Scientist: The target is the crossover junction endodeoxyribonuclease RusA from Oceanospirillales: MIEFSIPFPPSVNNITAVAKGRKIMSKRGRQFKKDAVAAIKPQYRGPVQTGRLALRLTLYPPCRRKRDIDNYSKGVLDAITAANVWADDELVDDIRVIRGPVVKGGACFVEISKFEGMS

The starting binder is a nanobody: QWQLVESGGGLVQAGGSLRLSCTASGFTISTRPMGWYRQTAGNEREWVALIFPNGSAIYADSVKGRFTISRDNAKNTVYLQMNSLKPEDTAVYYCTADIWREDIFERDLYWGQGTPVTVSS

Predicted complex (target, then binder):
Amino acid sequence: MIEFSIPFPPSVNNITAVAKGRKIMSKRGRQFKKDAVAAIKPQYRGPVQTGRLALRLTLYPPCRRKRDIDNYSKGVLDAITAANVWADDELVDDIRVIRGPVVKGGACFVEISKFEGMS
Amino acid sequence: QWQLVESGGGLVQAGGSLRLSCTASGFTISTRPMGWYRQTAGNEREWVALIFPNGSAIYADSVKGRFTISRDNAKNTVYLQMNSLKPEDTAVYYCTADIWREDIFERDLYWGQGTPVTVSS
């Protein structure tokens, strides 16, 4: 079981921006990725995972504003990949996203395990 | 029956320290996030600290560097060490557990009854 905490991710709609007619990573997306990678490194020093994986995310929203929790996984997967925790997010066969209680400033707890499938 | 019982609150002068305890019964704290929130009269509860199963902890900006959350899994107890206390820290402090029950596919949030802390100037 691989476990670590990271900052609360931006929604999928806030990871990219449009500049000069093309999609680029937004300022929020870049800052989150940088901060999440920095948070992951001291919490995980193991090998790059290459097998099939299951992922559980617990989102601790920064306030009570309505949020569709399915909008908050993409930035997390991108950051986990950038931190070299796994070879590619394509390895994830099972993902669960859970809404936690409000934490001012927000947080996200990540759990990664082997995907054992349905035999 | 699942319970959280806070203790350790009291009256302290500004600059002083208190250690709050939160003992869980009916469930094990070691595999789940545990937290502290506080509430002043007429306001919503505000988050103070959260400790994750891997031992990492996060803090509200207002308490960073002054408060430390920790756990003793053998005693099934979470602590909040509060140093350099300020009058603004005066509140009722609540321990919380964020429990996902896979057997009934239900999320349970448990709160203790609170322990009052008063910081005098």
């Amino acid at each position: 079981m691989i476990e670590f905490s990271i900052p609360f991710p931006p929604s999928v709609n806030n990871i990219t921006a449009v500049a000069k007619g093309r999609k680029i990573m937004s300022k929020r997306g870049r800052q989150f990725k940088k901060d999440a990678v920095a948070a992951i490194k001291p919490q995980y020093r193991g090998p790059v995972q290459t097998g099939r994986l299951a992922l559980r995310l617990t989102l601790y929203p920064p306030c009570r504003r309505k949020r569709d929790i399915d909008n908050y996984s993409k930035g997390v997967l991108d950051a986990i990949t950038a931190a070299n925790v796994w070879a590619d997010d394509e390895l994830v066969d099972d993902i669960r996203v859970i809404r936690g209680p409000v934490v001012k400033g927000g947080a996200c707890f990540v759990e990664i395990s082997k995907f054992e499938g349905m035999s | 029956q699942w319970q959280l019982v806070e203790s350790g609150g009291g009256l302290v002068q500004a600059g002083g320290s208190l250690r709050l305890s939160c003992t869980a019964s009916g469930f094990t704290i070691s595999t789940r996030p545990m937290g502290w929130y506080r509430q002043t009269a007429g306001n919503e509860r505000e988050w103070v600290a959260l400790i994750f199963p891997n031992g990492s902890a996060i803090y509200a900006d207002s308490v960073k560097g002054r408060f430390t959350i920790s756990r003793d899994n053998a005693k099934n107890t979470v602590y909040l060490q509060m140093n350099s206390l300020k009058p603004e820290d005066t509140a009722v402090y609540y321990c919380t557990a964020d429990i996902w029950r896979e057997d009934i596919f239900e999320r349970d949030l448990y709160w203790g009854q609170g322990t009052p802390v008063t910081v005098s100037s």

With each chain numbered sequentially, how does it sit?

Colleague: Its CDR2 loop lies against the target's strands. Binder Phe52 rests on target Ser5, Tyr60 and Phe109, while binder Pro33 and Leu50 also meet that tyrosine. CDR3 reaches target Arg56, Arg96 and the stretch from Ile98 to Pro101. In the framework, Trp47 covers target Val103 and Lys104, and Glu44 pairs with target Arg64. All structures and outcomes here are computed predictions, and real binding may differ.

Scientist: What does Phe52Ile + Arg107Tyr do to the binder? Besides the phenylalanine, it replaces an arginine that touches target Ile98 and hydrogen-bonds to the Arg99 backbone.

Colleague: That mutant is predicted to bind more weakly, with no reliable placement. Losing the ring's broad contact may matter, but the substitutions cannot be separated.

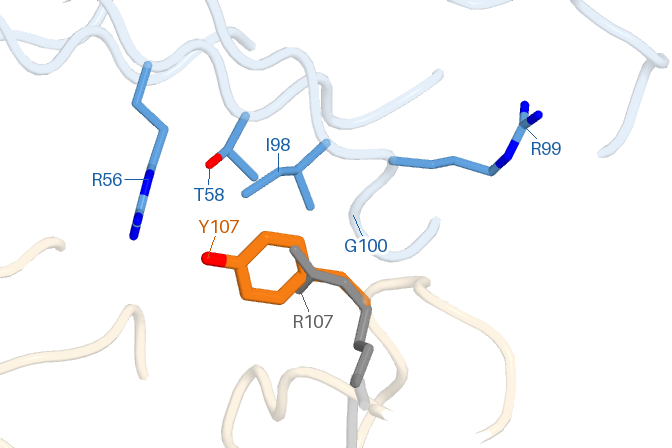
Arg107Tyr overlaid on the earlier pose near target Ile98 and Arg99, with the old side chain gray, the new orange and target residues blue. Dashes in these pictures mark polar contacts in a single prediction; some don't hold up in repeat predictions, and the text doesn't count them.

Scientist: And Trp100Leu + Phe105Pro in CDR3? The tryptophan grazes target Arg96, and the phenylalanine has no lasting contact.

Colleague: This is predicted to bind much more tightly and becomes the baseline. Leu100 settles against target Ile98 and Arg99, and binder Arg101 pairs with target Glu111, although binder Pro33 and Tyr37 lose contacts. Pro105 has no steady partner. Shedding bulky rings or stiffening the loop may help CDR3 fit.

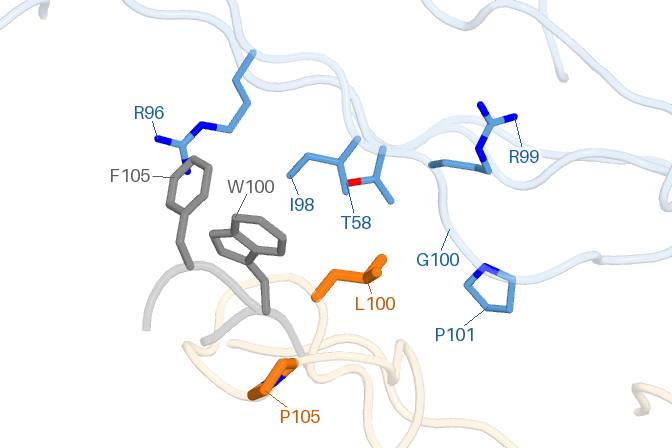
Trp100Leu + Phe105Pro near target Arg96, Ile98 and Arg99.

Scientist: From there, what about Ser56Glu + Leu109Asp? The serine hydrogen-bonds to target Ser5, and the leucine rests on target Pro101.

Colleague: It is predicted to bind much more weakly, and its position is uncertain. Carboxylates may suit neither a small polar site nor a nonpolar proline ring.

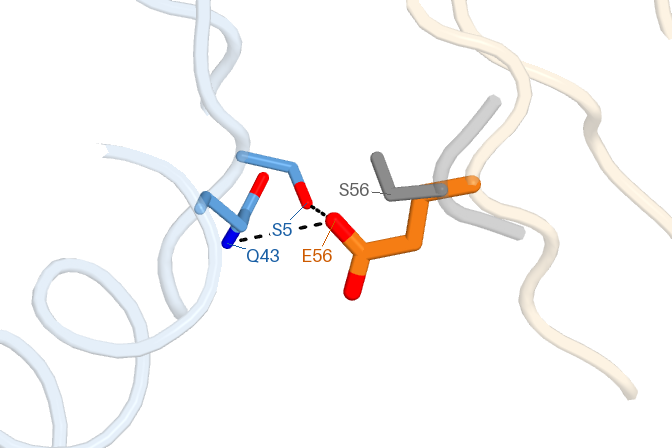
Ser56Glu beside target Ser5 and Gln43.

Scientist: How about Arg32Asn + Asp108Glu? The CDR1 arginine has no steady partner, while the CDR3 aspartate touches target Pro101.

Colleague: The pair is predicted to bind more weakly. Neither new residue holds a contact, and binder Arg101 loses its salt bridge to target Glu111. Other contacts appear, so the cause is unclear.

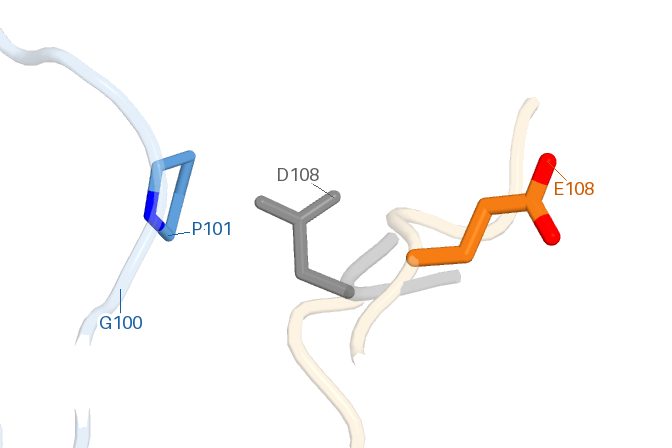
Asp108Glu near target Gly100 and Pro101.

Scientist: And Leu50Ser + Arg101Asn? The leucine meets target Tyr60, and the arginine reaches target Arg56, Thr58 and Glu111.

Colleague: The nanobody is predicted to bind far more weakly, in a different orientation. Neither replacement engages the target, perhaps because both are too short to preserve those contacts.

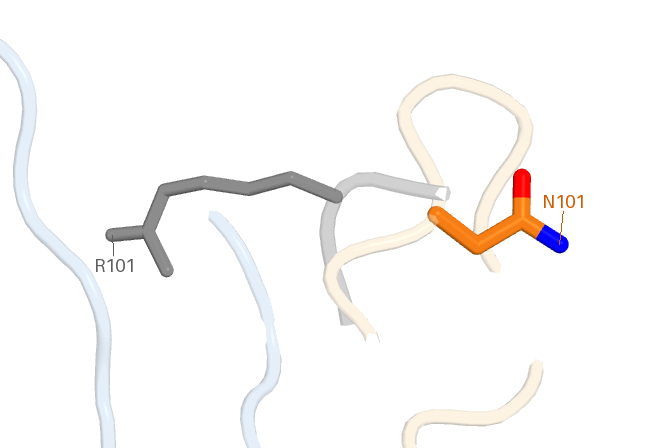
Arg101Asn, with the old binder overlaid on the new pose and no target residue close enough to draw.

Scientist: What of Pro33Leu + Phe52Gln? The proline now only brushes target Tyr60, which the phenylalanine still covers.

Colleague: This mutant is predicted to bind much more weakly. The binder shifts, with Leu33 against target Tyr60 and Pro101, and Gln52 hydrogen-bonding to target Arg56, Thr58 and Tyr60. Those gains apparently cannot replace the aromatic packing and lost contacts with target Glu3 and Arg64.

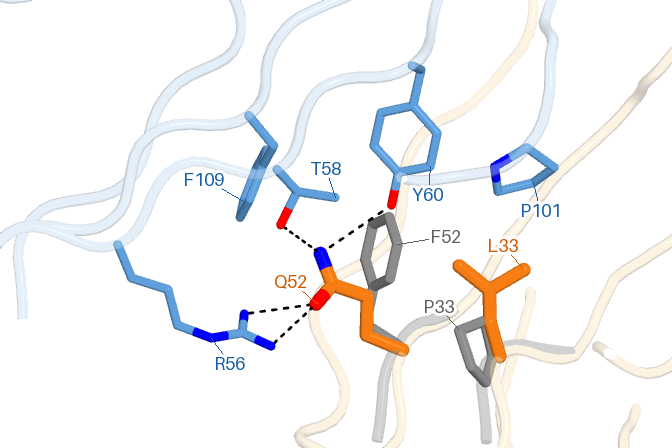
Pro33Leu + Phe52Gln near target Arg56, Thr58 and Tyr60, with the old binder overlaid on the new pose.

Scientist: Suppose we take Pro33Tyr + Phe52Ile + Asp108Trp, changing those two positions and the aspartate beside target Pro101?

Colleague: Together they are predicted to make it bind far more weakly. No dependable pose emerges, so crowding by the new rings is only a guess.

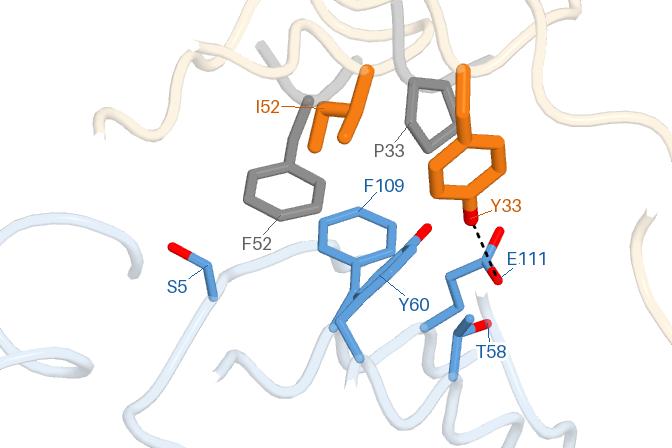
Pro33Tyr + Phe52Ile near target Ser5, Tyr60 and Phe109.

Scientist: What about Pro53Asp + Ile58Leu in CDR2? The proline lies on target Phe109, and the isoleucine skims target Val103 and Ala107.

Colleague: It is predicted to bind much more weakly. Leu58 remains peripheral, while Asp53 sits near target Glu3. Repulsion between those acids may contribute to a shifted pose that loses the salt bridge to target Arg64.

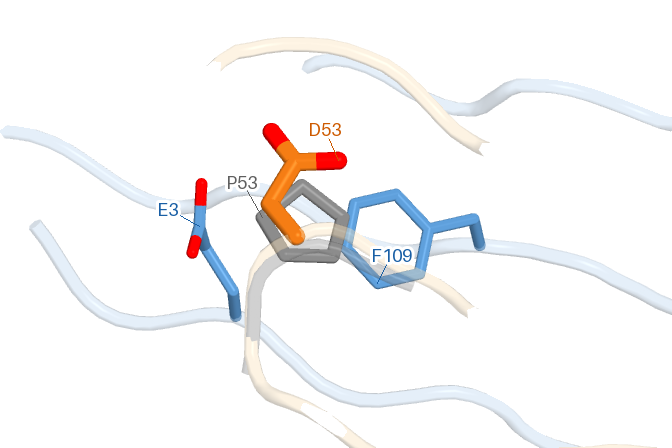
Pro53Asp beside target Glu3 and Phe109.

Scientist: And Phe52Ile + Ile58Asp, replacing the ring on target Tyr60 and that same peripheral isoleucine?

Colleague: That one is predicted to bind far more weakly, without a trustworthy placement. Isoleucine is hydrophobic, but its branched shape may substitute poorly for a flat ring. The added charge could also contribute.

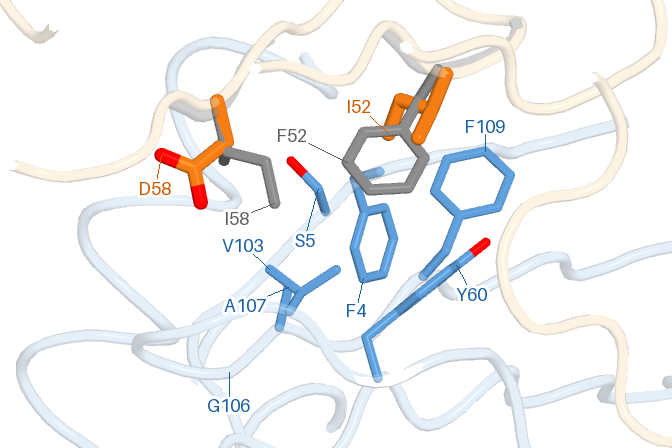
Phe52Ile + Ile58Asp overlaid on the earlier pose near target Tyr60, Val103 and Phe109.

Scientist: How does Leu50Glu + Asn54Lys + Arg101His fare? The asparagine hydrogen-bonds to target Gln43 and the Glu3 backbone; the others' partners include target Tyr60 and Glu111.

Colleague: It is predicted to bind much more weakly and docks differently. Glu50 hydrogen-bonds to target Tyr60, Lys54 reaches target Met1 and Glu3, and the His101 backbone bonds to target Arg96. These contacts seem a poor trade for the original arrangement.

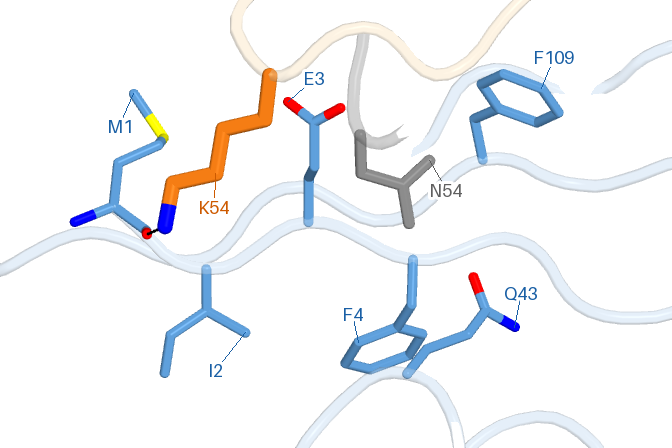
Asn54Lys near target Met1, Glu3 and Gln43.

Scientist: What happens with Asp98Arg + Asp108Ser? The first aspartate hydrogen-bonds to target Tyr60, and the second touches target Pro101.

Colleague: The mutant is predicted to bind far more weakly, with its pose unresolved. Arginine cannot accept a hydrogen bond from tyrosine as a carboxylate can, which may be part of the cost.

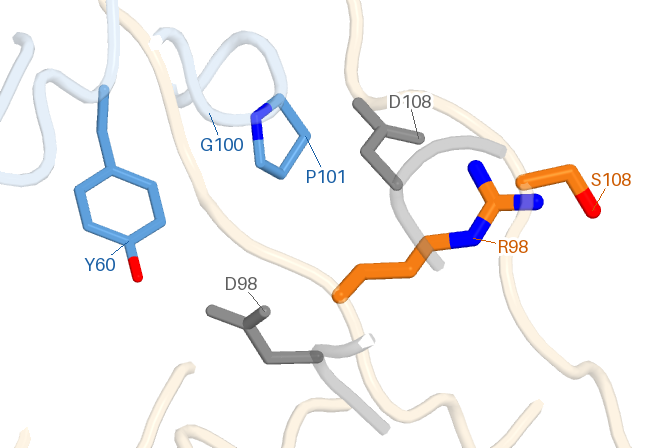
Asp98Arg + Asp108Ser overlaid on the earlier pose near target Tyr60 and Pro101.

Scientist: And Pro53Gly + Asp98Asn, at the contacts with target Phe109 and Tyr60?

Colleague: This too is predicted to bind much more weakly, and no placement is convincing. Glycine may loosen CDR2 as well as removing a packing surface, and a neutral amide may hold the tyrosine less well.

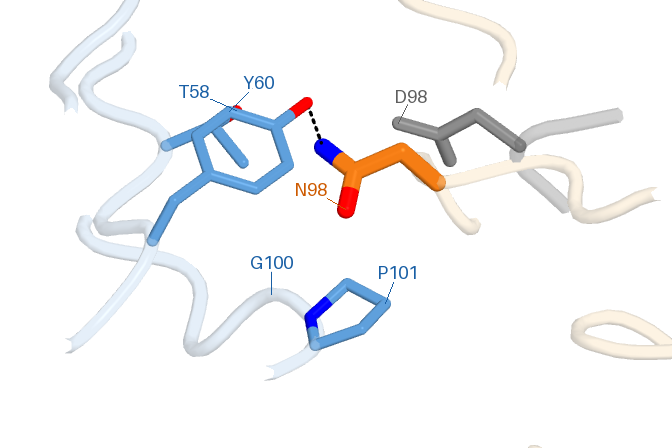
Asp98Asn near target Tyr60 and Pro101.

Scientist: What about Leu50Phe + Ser56Thr + Asp98Tyr? The leucine and aspartate both meet target Tyr60, and the serine bonds to target Ser5.

Colleague: The combination is predicted to bind far more weakly. The binder adopts another pose, where none of the three keeps a contact. Larger side chains may not fit the original arrangement.

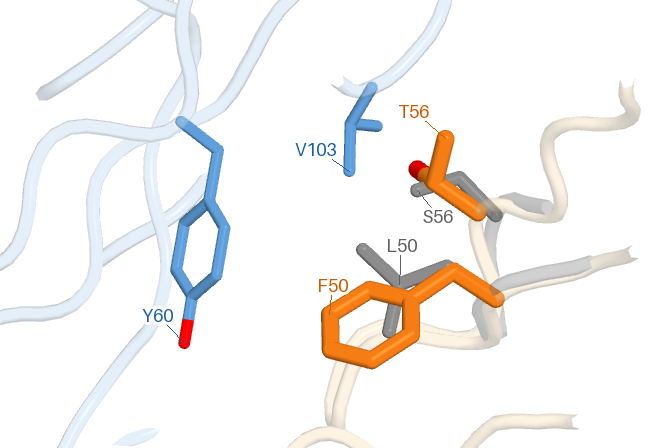
Leu50Phe + Ser56Thr with target Tyr60 and Val103, the old binder overlaid on the new pose.

Scientist: And Leu100Glu + Leu109Thr? The first leucine lies against target Ile98 and Arg99, the second against target Pro101.

Colleague: It is predicted to bind much more weakly, although Glu100 forms salt bridges with target Arg56 and Arg96. The pose shifts, Thr109 scarcely reaches target Pro101, and binder Arg101 loses target Glu111. The new charge pairs may come at the expense of packing.

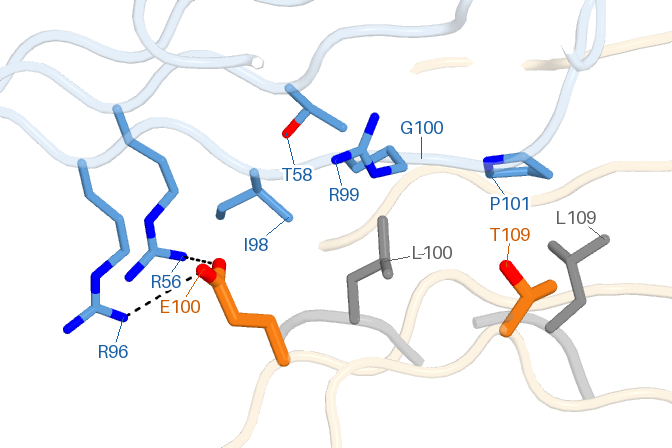
Leu100Glu + Leu109Thr near target Arg56, Arg96 and Pro101.

Scientist: What of Phe52Arg + Asn54Thr + Asp108Phe? Their present partners include target Tyr60, Glu3 and Pro101, respectively.

Colleague: That mutant is predicted to bind far more weakly. With no reliable pose, contacts cannot explain why, though it again lacks the aromatic ring at binder position 52.

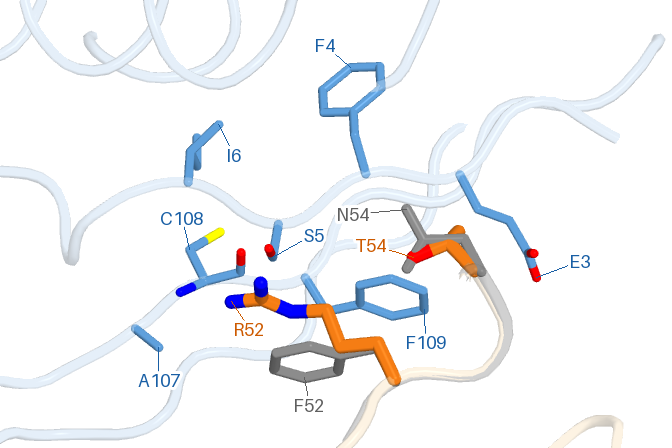
Phe52Arg + Asn54Thr overlaid on the earlier pose near target Glu3, Ser5 and Phe109.

Scientist: How about Asp98Glu + Asp108Glu + Leu109Pro? The first residue bonds to target Tyr60, and the other two touch target Pro101.

Colleague: This is predicted to bind more tightly, and all three substitutions enter the baseline. Glu98 keeps the hydrogen bond and also lies against target Tyr60 and Pro101. Pro109 retains contact with that proline, while Glu108 only grazes it. Binder Arg107 gains a bond to target Thr58 as binder Arg101 loses contacts. The longer acid at position 98 plausibly helps, but its effect is not isolated.

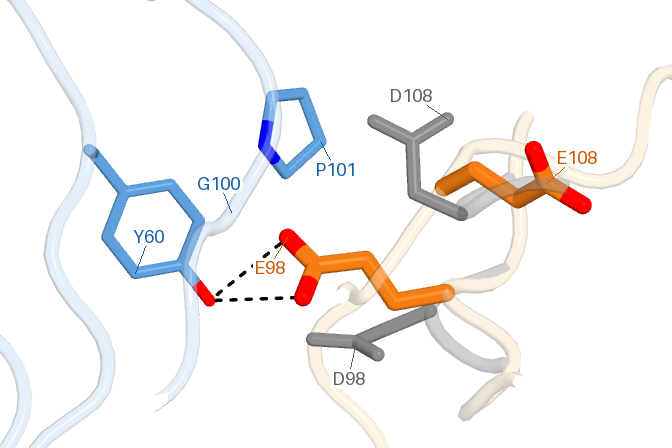
Asp98Glu + Asp108Glu near target Tyr60 and Pro101.

Scientist: On that baseline, what does Ile58Tyr + Glu98Tyr do? The isoleucine skims target Val103 and Ala107, and the glutamate holds target Tyr60 and Pro101.

Colleague: It is predicted to bind much more weakly. Tyr58 meets target Val103 and Lys104, and Tyr98 meets target Arg56, but the shifted binder loses hydrogen bonds to target Glu3 and Ser5. The rings may displace CDR2.

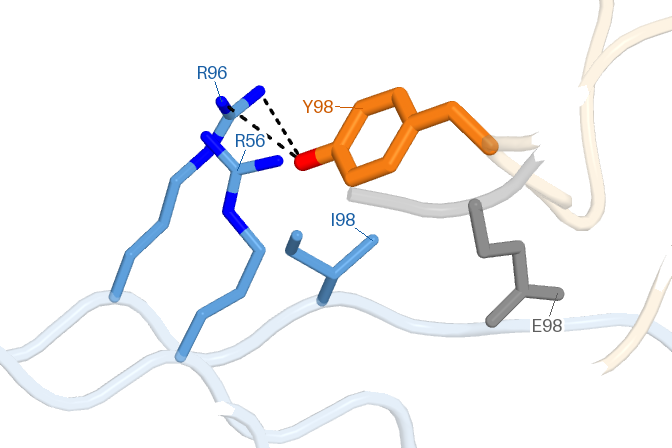
Glu98Tyr near target Arg56, Arg96 and Ile98, with the old binder overlaid on the new pose.

Scientist: And Leu100Asp + Pro109Leu? The leucine touches target Ile98, and the proline touches target Pro101.

Colleague: The pair is predicted to bind more tightly and is carried forward. Asp100 has no steady partner, Leu109 rests on target Pro101, and binder Asn54 gains contact with target Phe109, while binder Arg107 loses a salt bridge to target Glu111. Leucine may fit position 109 better, but the contacts do not clearly explain the gain.

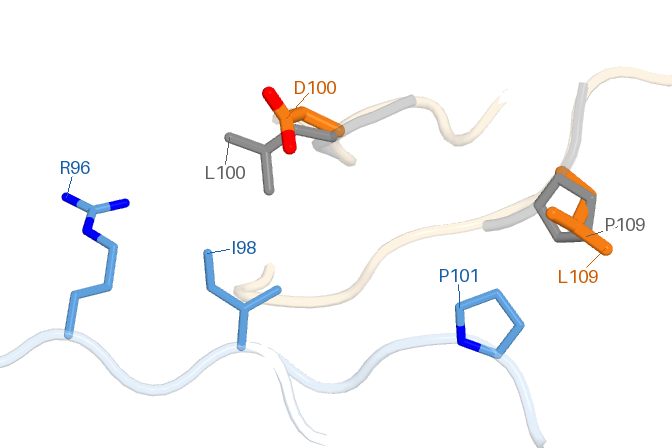
Leu100Asp + Pro109Leu near target Arg96, Ile98 and Pro101.

Scientist: Which design comes out best overall?

Colleague: That one, which carries Asp98Glu + Trp100Asp + Phe105Pro + Asp108Glu relative to the start. It is predicted to bind much more tightly than the starting nanobody, with a confidently modelled interface. Its sequence is: QWQLVESGGGLVQAGGSLRLSCTASGFTISTRPMGWYRQTAGNEREWVALIFPNGSAIYADSVKGRFTISRDNAKNTVYLQMNSLKPEDTAVYYCTAEIDREDIPERELYWGQGTPVTVSS

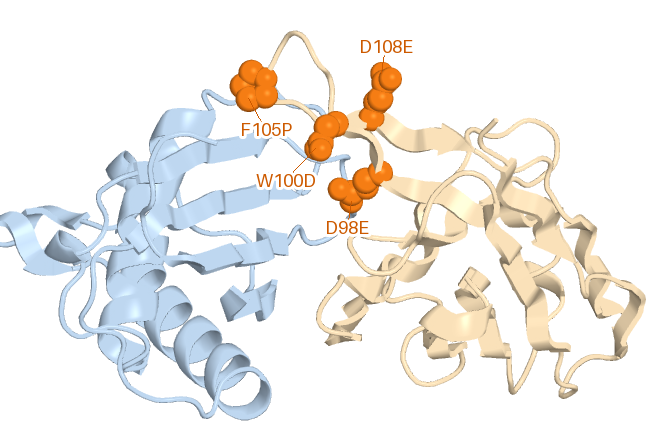
The whole final complex, with the target pale blue, the binder pale orange and side chains that differ from the start as orange spheres.

Scientist: So what does this target want from a binder?

Colleague: The predictions favor nonpolar cover over target Tyr60 and Phe109, supplied by binder Leu50, aromatic Phe52 and Pro53. Beside them, small polar Asn54 and Ser56 bond to target Glu3, Ser5 and Gln43. Framework Glu44 and Trp47 hold the target's loops, though neither is varied.

In CDR3, they favor an acid at 98 to bond with target Tyr60 and a nonpolar residue at 109 against target Pro101. Binder Pro105 and Arg107 pair backbone to backbone with target Arg99, while binder position 100 needs no direct contact.

Mutants that replace binder Phe52, add charge to CDR2, remove the acid at 98 or make 109 polar are all predicted to bind more weakly, though each carries multiple substitutions. The predictions also disfavor new hydrogen bonds or salt bridges that come with moving the binder away from its established contacts.